A binder at this site faced a mixed chemical problem: covering leucine, isoleucine and phenylalanine side chains spread over helices and loops, while accommodating the glutamates and backbone polar groups among them. Burying hydrocarbon is generally favorable, but burying a charge or a polar group without a partner is costly. The target was the bacterial enzyme D-glycero-beta-D-manno-heptose 1-phosphate adenylyltransferase, and the binder was a nanobody.

Target sequence: MKIRESSPALRDELSQRPAEKIVFTNGVFDLLHPGHIQLLQYAREQGDILVVGVNDDASVRRLKGEKRPLFPLNERMEILAALECVDFVVPFSEDTPLQLIQALGNIDVLVKGGDYAPGQVVGRQEVEGRGGKLCLFKLAEKYSTSALIDKIVKNF

Starting nanobody: QVQLVESGGGLVQTGDSLRLSCAASGRTSLIILMGWFRQAPGKERELVAAILWSSGLTYYADFAKGRFTISRDNAKNMLYLRMSSLKPEDTAVYYCAAKVYYIRGNTLSYKIYWGQGTQVTVSS

The predicted pose of the binder on its target:
């Protein structure tokens, strides 16, 4: 099953795959759009196993405000798990994925989307300190939630 | 697969109120958006109102603003349209629709599921 809780059991399962590169990326993934798909496909191409960290509803409310998320965690995770390129979906309650990255342990590639500077990426030092690397993915187009909703409604 | 069944249509008089219901069943966790459409004789089907399923954010056609209210009950998988101050121009077949994520491999698209419709007739 792709949807997993962060646990010692998950960490052990991943560590029993030493020949496979583990890729991690994270996000809110509130309303999926082509940019999310491009990011996730890029991330999967960097290794053999893609683990996607997903903010829980309370974490999203703290980061984005009380009107978010538009979709509850269980739905956001179910949709992500339906993608062929996603191998594991793991929720986290903190404001950043740092504790999840630490709990997973053996991440070979950290992928971050958007226009981040390398020093701004949470978990970079943890992953690079264990011999892994950071890959930055820049979307060709900017996406906004309100514009996407308007398009989805208009094309209804 | 999502199945949609409307109810609540009928014959009413100008100025009356009416509540339409739509029961959704099947894979409802993938529903993004639900809405009501209507089609009068000789006219194209037109959006009446839509609601983002999980958040409850609503959108209305101009003719519906102030007179119609879309709502939902996620626990019961029910969509509603309360229509008030009805006019003869509101006479139409009203359809429930759901816009649903459709994922195949890594391709994200949408499917629209339709109910069979319920007749609303507003007499003078």

Every structure here was a computer model, and every statement about binding was a prediction drawn from the modeled interface, not a measurement. Residues were numbered sequentially along each chain, without an antibody numbering scheme.

In the starting model, the nanobody's CDR1 lay against target F71 and E78, CDR2 reached L70, E75 and I149, and CDR3 stretched across L32, I79 and the E84–C85 loop. Framework and loop residues together surrounded target F156. Each step edited the best design so far, called the parent sequence, and was compared with it.

## Step 1: Positions 30, 32 and 99

L30->H and I32->V in CDR1, together with K99->D in CDR3, greatly underperformed in silico and were dropped. In the parent sequence, L30 grazed target E78 and I79, and I32 rested on target F71. K99 hydrogen-bonded to the target backbone at I152 and N155 while lying against I152 and F156. The variant could not be placed reliably. A short, negative aspartate cannot donate hydrogen bonds as lysine does, making it a plausible cause, but the edits were not separated.

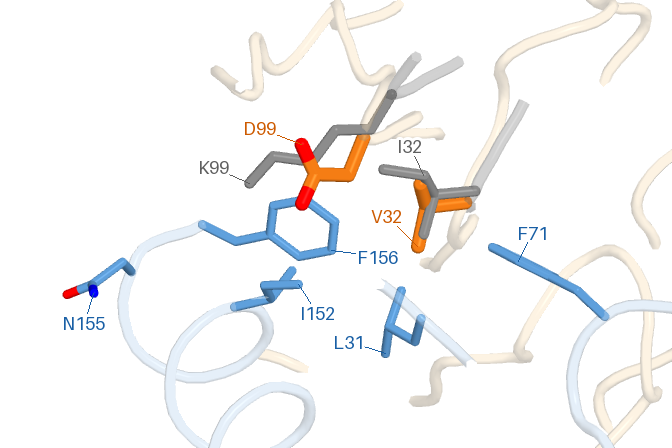
K99->D and I32->V near target F71, I152, N155 and F156, with old side chains in gray, new ones in orange and target residues in blue. These views use one predicted model apiece and draw its polar contacts as dashes; the text counts only contacts that most of the models share.

## Step 2: Position 50

A50->K in CDR2 was predicted to weaken binding and was not kept. The alanine had touched target F156. Lysine retained that contact, added packing on target V153 and hydrogen-bonded to its backbone. However, binder Y59 lost target I149, and binder I103 lost target L83. A long side chain may have been hard to fit here without disturbing other contacts.

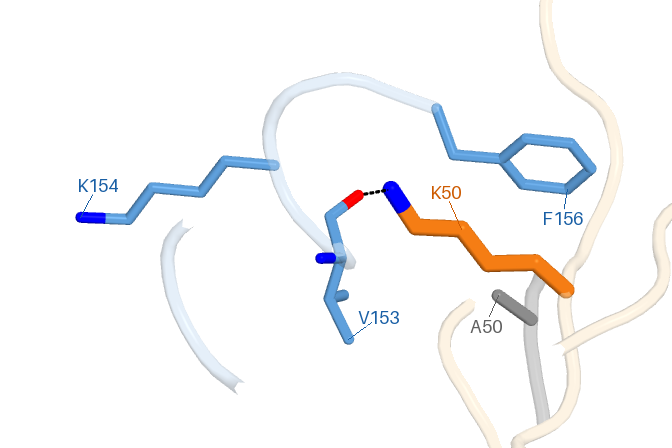
A50->K beside target V153, K154 and F156.

## Step 3: Position 101

Y101->W in CDR3 outperformed the parent sequence in silico and was carried forward. Tyrosine had packed on target L32 and I79 and hydrogen-bonded to the L32 backbone. Tryptophan gave up that bond and packed on L31 and I79. Elsewhere, binder L30 settled against target E78, while binder N106 stopped packing on target E84. The broader ring probably covered this hydrophobic patch well enough to offset the lost bond.

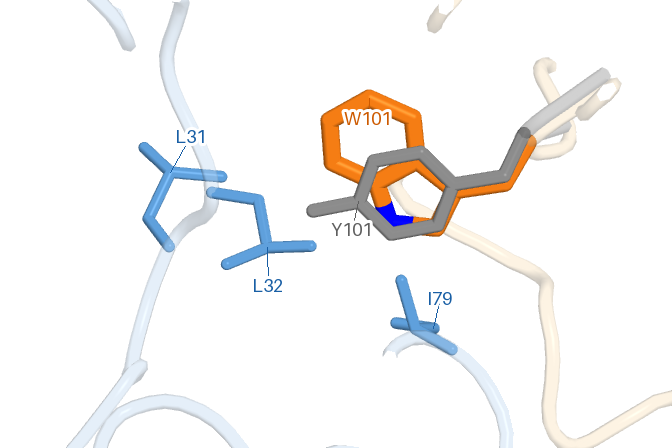
Y101->W with target L31, L32 and I79.

## Step 4: Position 30

With L30->F in CDR1, the design ranked far lower, so leucine stayed. Phenylalanine extended the residue's contact from target E78 to I79, but the salt bridge between binder R27 and E78 disappeared. These changes did not readily explain so large a drop.

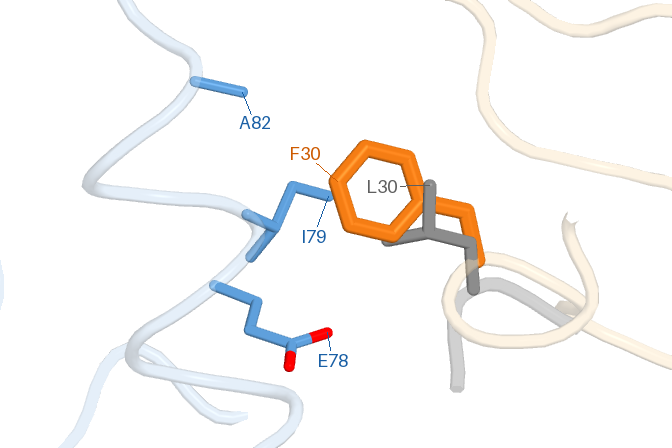
L30->F near target E78, I79 and A82.

## Step 5: Position 55

S55->A in CDR2 was predicted to improve binding and joined the parent sequence. Both residues packed on target L70. Binder L33 gained contact with target I152, while binder S54 lost its packing on target F71. The serine had made no hydrogen bond to the target, so a plain methyl group was plausibly the better neighbor for a leucine.

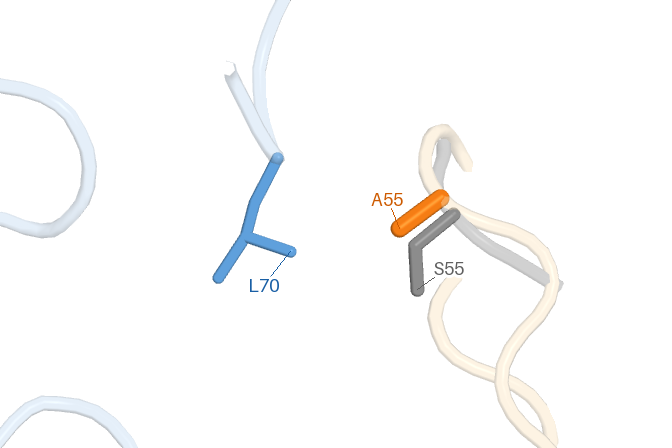
S55->A next to target L70.

## Step 6: Position 108

L108->I in CDR3 ranked about level with the parent sequence and was not adopted. Either isomer packed on target L32, H33 and I37, suggesting that this patch tolerated different branching in a hydrophobic side chain of the same size.

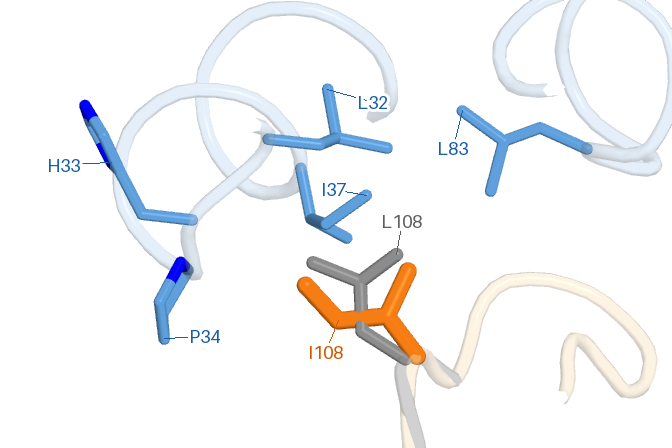
L108->I among target L32, H33, P34, I37 and L83.

## Step 7: Position 110

Predicted binding was essentially unchanged by Y110->F in CDR3, and tyrosine remained. Both rings lay against target I152, so the hydroxyl appeared to contribute little.

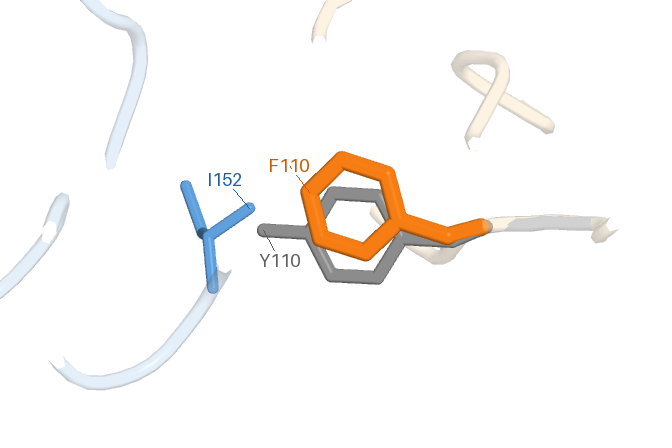
Y110->F against target I152.

## Step 8: Position 103

I103->W in CDR3 was predicted to impair binding severely and was discarded. Isoleucine had fitted against target I79 and A82, whereas the tryptophan variant yielded no trustworthy binding geometry. The bulky, rigid ring may have needed more room than this helix face offered.

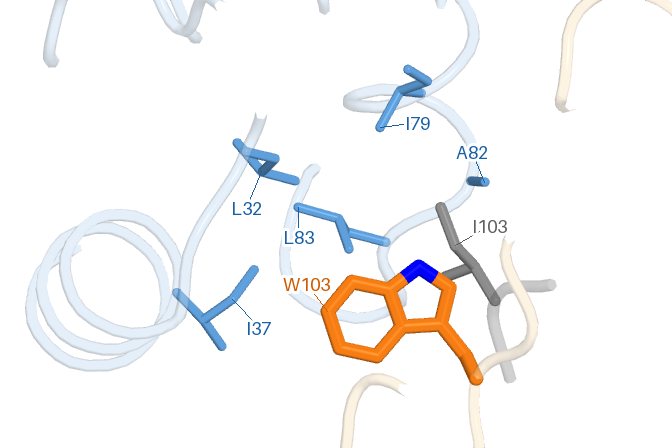
I103->W near target L32, I37, I79, A82 and L83.

## Step 9: Positions 30, 34 and 101

L30->D and M34->V in CDR1, combined with the CDR3 reversion W101->Y, ranked far lower and were set aside. In the parent model, L30 packed on target E78, M34 brushed target F156, and W101 covered target L31, L32 and I79. The variant's position on the target was uncertain. Aspartate could have repelled E78, and the reversion undid the edit favored in step 3, but their shares of the loss were unknown.

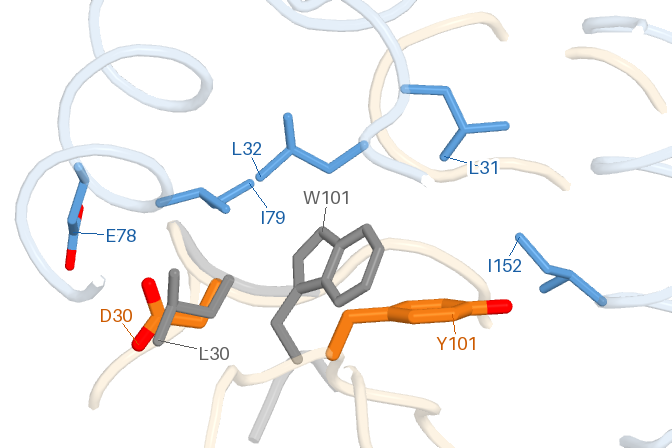
W101->Y and L30->D, with the variant laid onto the earlier design's pose, near target L31, L32, E78, I79 and I152.

## Step 10: Positions 29, 30 and 100

S29->T and L30->F in CDR1, with V100->A in CDR3, were predicted to strengthen binding, and all were carried forward. Threonine kept serine's hydrogen bond to target E78 and added packing on E75 and E78. Phenylalanine reached beyond E78 to target I79 and A82. Neither residue at binder position 100 made lasting contact with the target. Binder N106 regained packing on target E84, while binder L33 lost target I152.

The R27 salt bridge vanished as in step 4, so its loss alone could not explain that earlier drop. The effect of F30 apparently depended on the surrounding sequence, which now also included A55. No single edit could be credited with the gain.

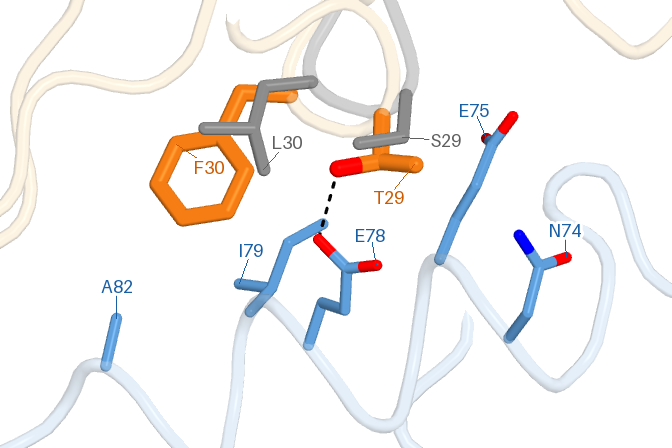
S29->T and L30->F along target N74, E75, E78, I79 and A82.

## Step 11: Positions 33, 55 and 59

L33->Y in CDR1, plus A55->H and Y59->I in CDR2, underperformed by a wide margin in silico, and none was retained. Y33 added target I152 to the leucine's contacts with V153 and F156. H55 still touched target L70, but I59 scarcely reached V153, where tyrosine had packed. Binder A97 and I112 both lost target F156, and binder K99 lost its bond to the target's N155 backbone. The grip on the target's C-terminal end seemed to have loosened.

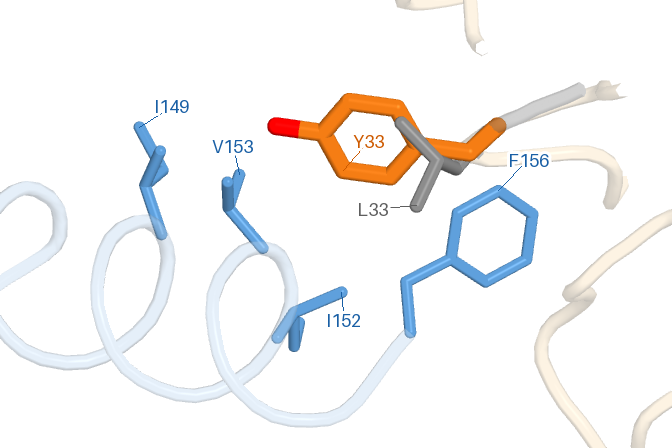
L33->Y with target I149, I152, V153 and F156.

## Step 12: Position 29

T29->R in CDR1 ranked lower, leaving threonine in place. Arginine kept the packing on target E75 and E78 and replaced the hydrogen bond to E78 with a salt bridge. The contacts did not explain the decline, though the cost of desolvating and immobilizing a long, charged side chain may have outweighed the attraction.

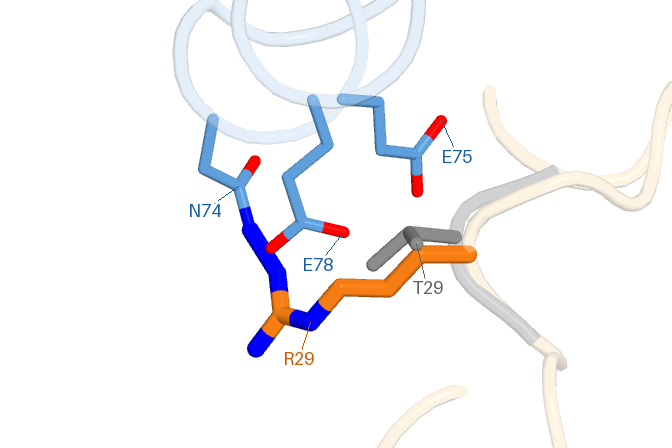
T29->R beside target N74, E75 and E78.

## Step 13: Position 33

On its own, L33->Y in CDR1 was predicted to weaken binding sharply and was rejected. Tyrosine again added target I152 to the contacts with V153 and F156, while neighboring binder I32 lost target F71. The larger, hydroxyl-bearing ring may have crowded a hydrophobic space suited to leucine. This edit could therefore have accounted for much of the drop in step 11.

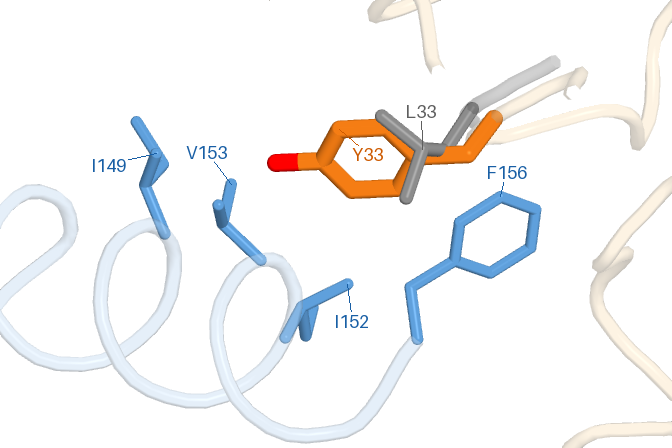
L33->Y facing target I149, I152, V153 and F156.

## Step 14: Positions 34, 106 and 108

M34->F in CDR1, with N106->W and L108->Q in CDR3, ranked far below the parent sequence, which was retained. Binder residue 34 only skimmed target F156 in either form. N106 had packed on target Q41, E84 and C85 and hydrogen-bonded to the E84 and C85 backbone, but tryptophan made no stable contact. L108 had covered target L32, H33 and I37, whereas glutamine merely grazed L32.

The nanobody also shifted: its T29 lost target E78, and its F30 left A82 and gained F71 and E75. Losing polar and hydrophobic anchors together probably unseated CDR3, though no edit was isolated.

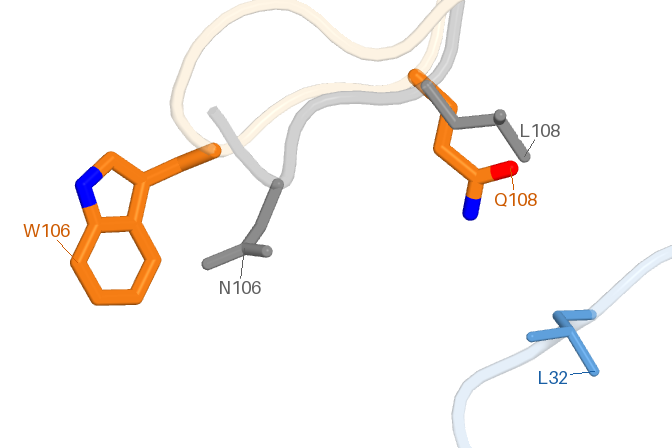
N106->W and L108->Q near target L32, with the old binder laid onto the new pose.

## Step 15: Positions 29, 31 and 50

T29->V and I31->L in CDR1, with A50->L in CDR2, were predicted to impair binding and went no further. Valine preserved packing on target E75 and E78 but lacked the hydroxyl for bonding to E78. Binder residue 31 remained marginal to target F71, and L50 added target V153 alongside F156. Meanwhile, binder I32, K99 and L108 lost packing on target F71, I152 and H33, respectively. The missing hydrogen bond or, as suspected in step 2, extra bulk at position 50 could have been responsible.

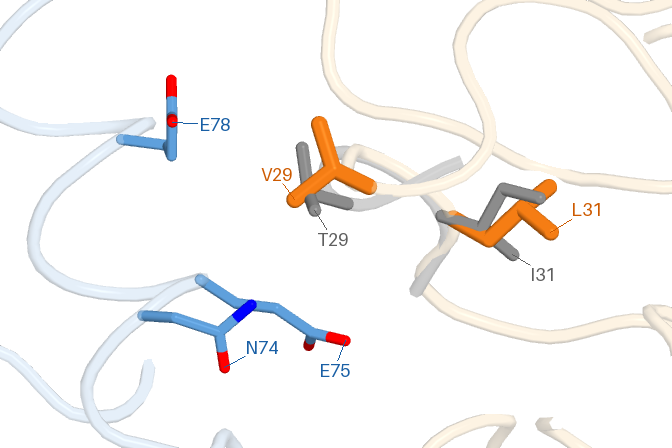
T29->V and I31->L, shown with target N74, E75 and E78.

## Step 16: Position 106

N106->K in CDR3 underperformed in silico and was not taken up. Lysine only brushed target Q41 and E84, giving up asparagine's packing and its bonds to the E84 and C85 backbone. Binder G105 also lost its backbone hydrogen bond to E84, and binder L108 lost target H33. As step 14 had suggested, the compact amide seemed to hold this loop in place, and a positive charge near E84 was no substitute.

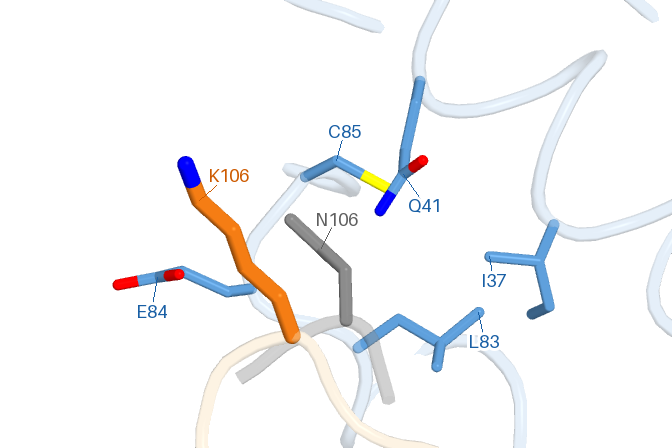
N106->K near target I37, Q41, L83, E84 and C85.

## Step 17: Position 30

F30->W in CDR1 made no clear difference to predicted binding, so phenylalanine was kept. Tryptophan still packed on target I79 and A82 but exchanged packing on E78 for a hydrogen bond, apparently an even trade.

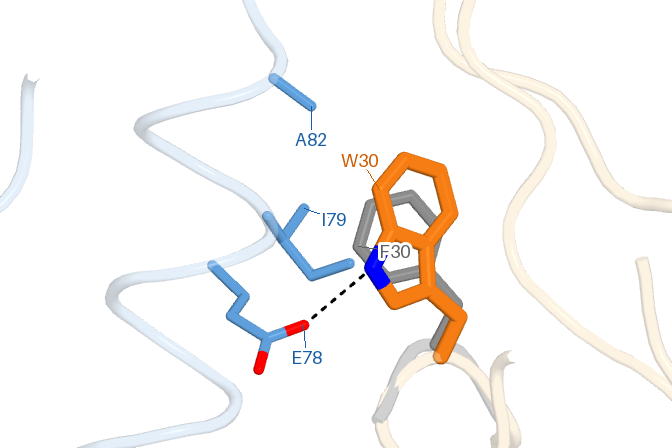
F30->W against target E78, I79 and A82.

## The final design

The best design came from step 10 and carried S29->T, L30->F, S55->A, V100->A and Y101->W. It ranked far higher than the starting nanobody, with a confidently modeled interface.

Final nanobody: QVQLVESGGGLVQTGDSLRLSCAASGRTTFIILMGWFRQAPGKERELVAAILWSAGLTYYADFAKGRFTISRDNAKNMLYLRMSSLKPEDTAVYYCAAKAWYIRGNTLSYKIYWGQGTQVTVSS

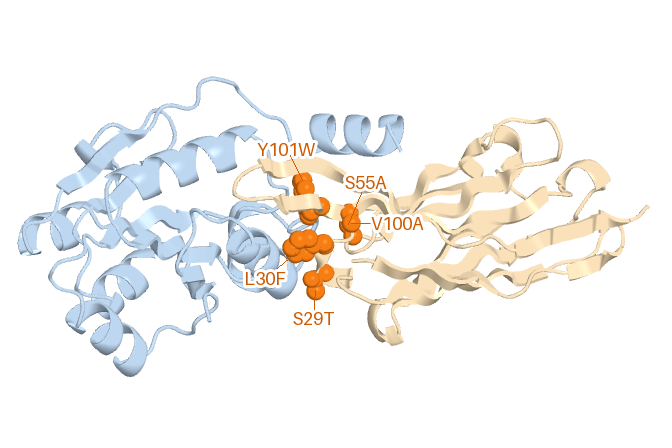
The whole final complex, with the target in pale blue, the binder in pale orange and side chains that differ from the start as orange spheres.

## What the target favored

The predictions favored closely fitted hydrophobic side chains supported by well-placed hydrogen bonds. Around target I152, V153 and F156, the best model used binder L33, a small A50 and the backbone-bonding K99, with F37, L47, A97 and I112 also enclosing F156. Either tyrosine or phenylalanine served at binder position 110.

Target L31, L32 and I79 favored tryptophan at binder position 101. Beside it, compact isoleucine was preferred at 103, and leucine or isoleucine worked at 108. Target L70 favored alanine over serine at binder position 55. The target's E84–C85 backbone was best met by binder G105 and N106, while E78 paired with a small hydroxyl-bearing residue at binder position 29. An aromatic ring at binder position 30 could cover target I79 and A82, but it was favored only alongside other edits.

The predictions argued against added bulk at binder positions 33, 50 and 103, against replacing N106, and against introducing long, positive side chains simply because a glutamate lay nearby. Extra contacts at an edited residue were not enough by themselves, and often came with losses elsewhere in the interface.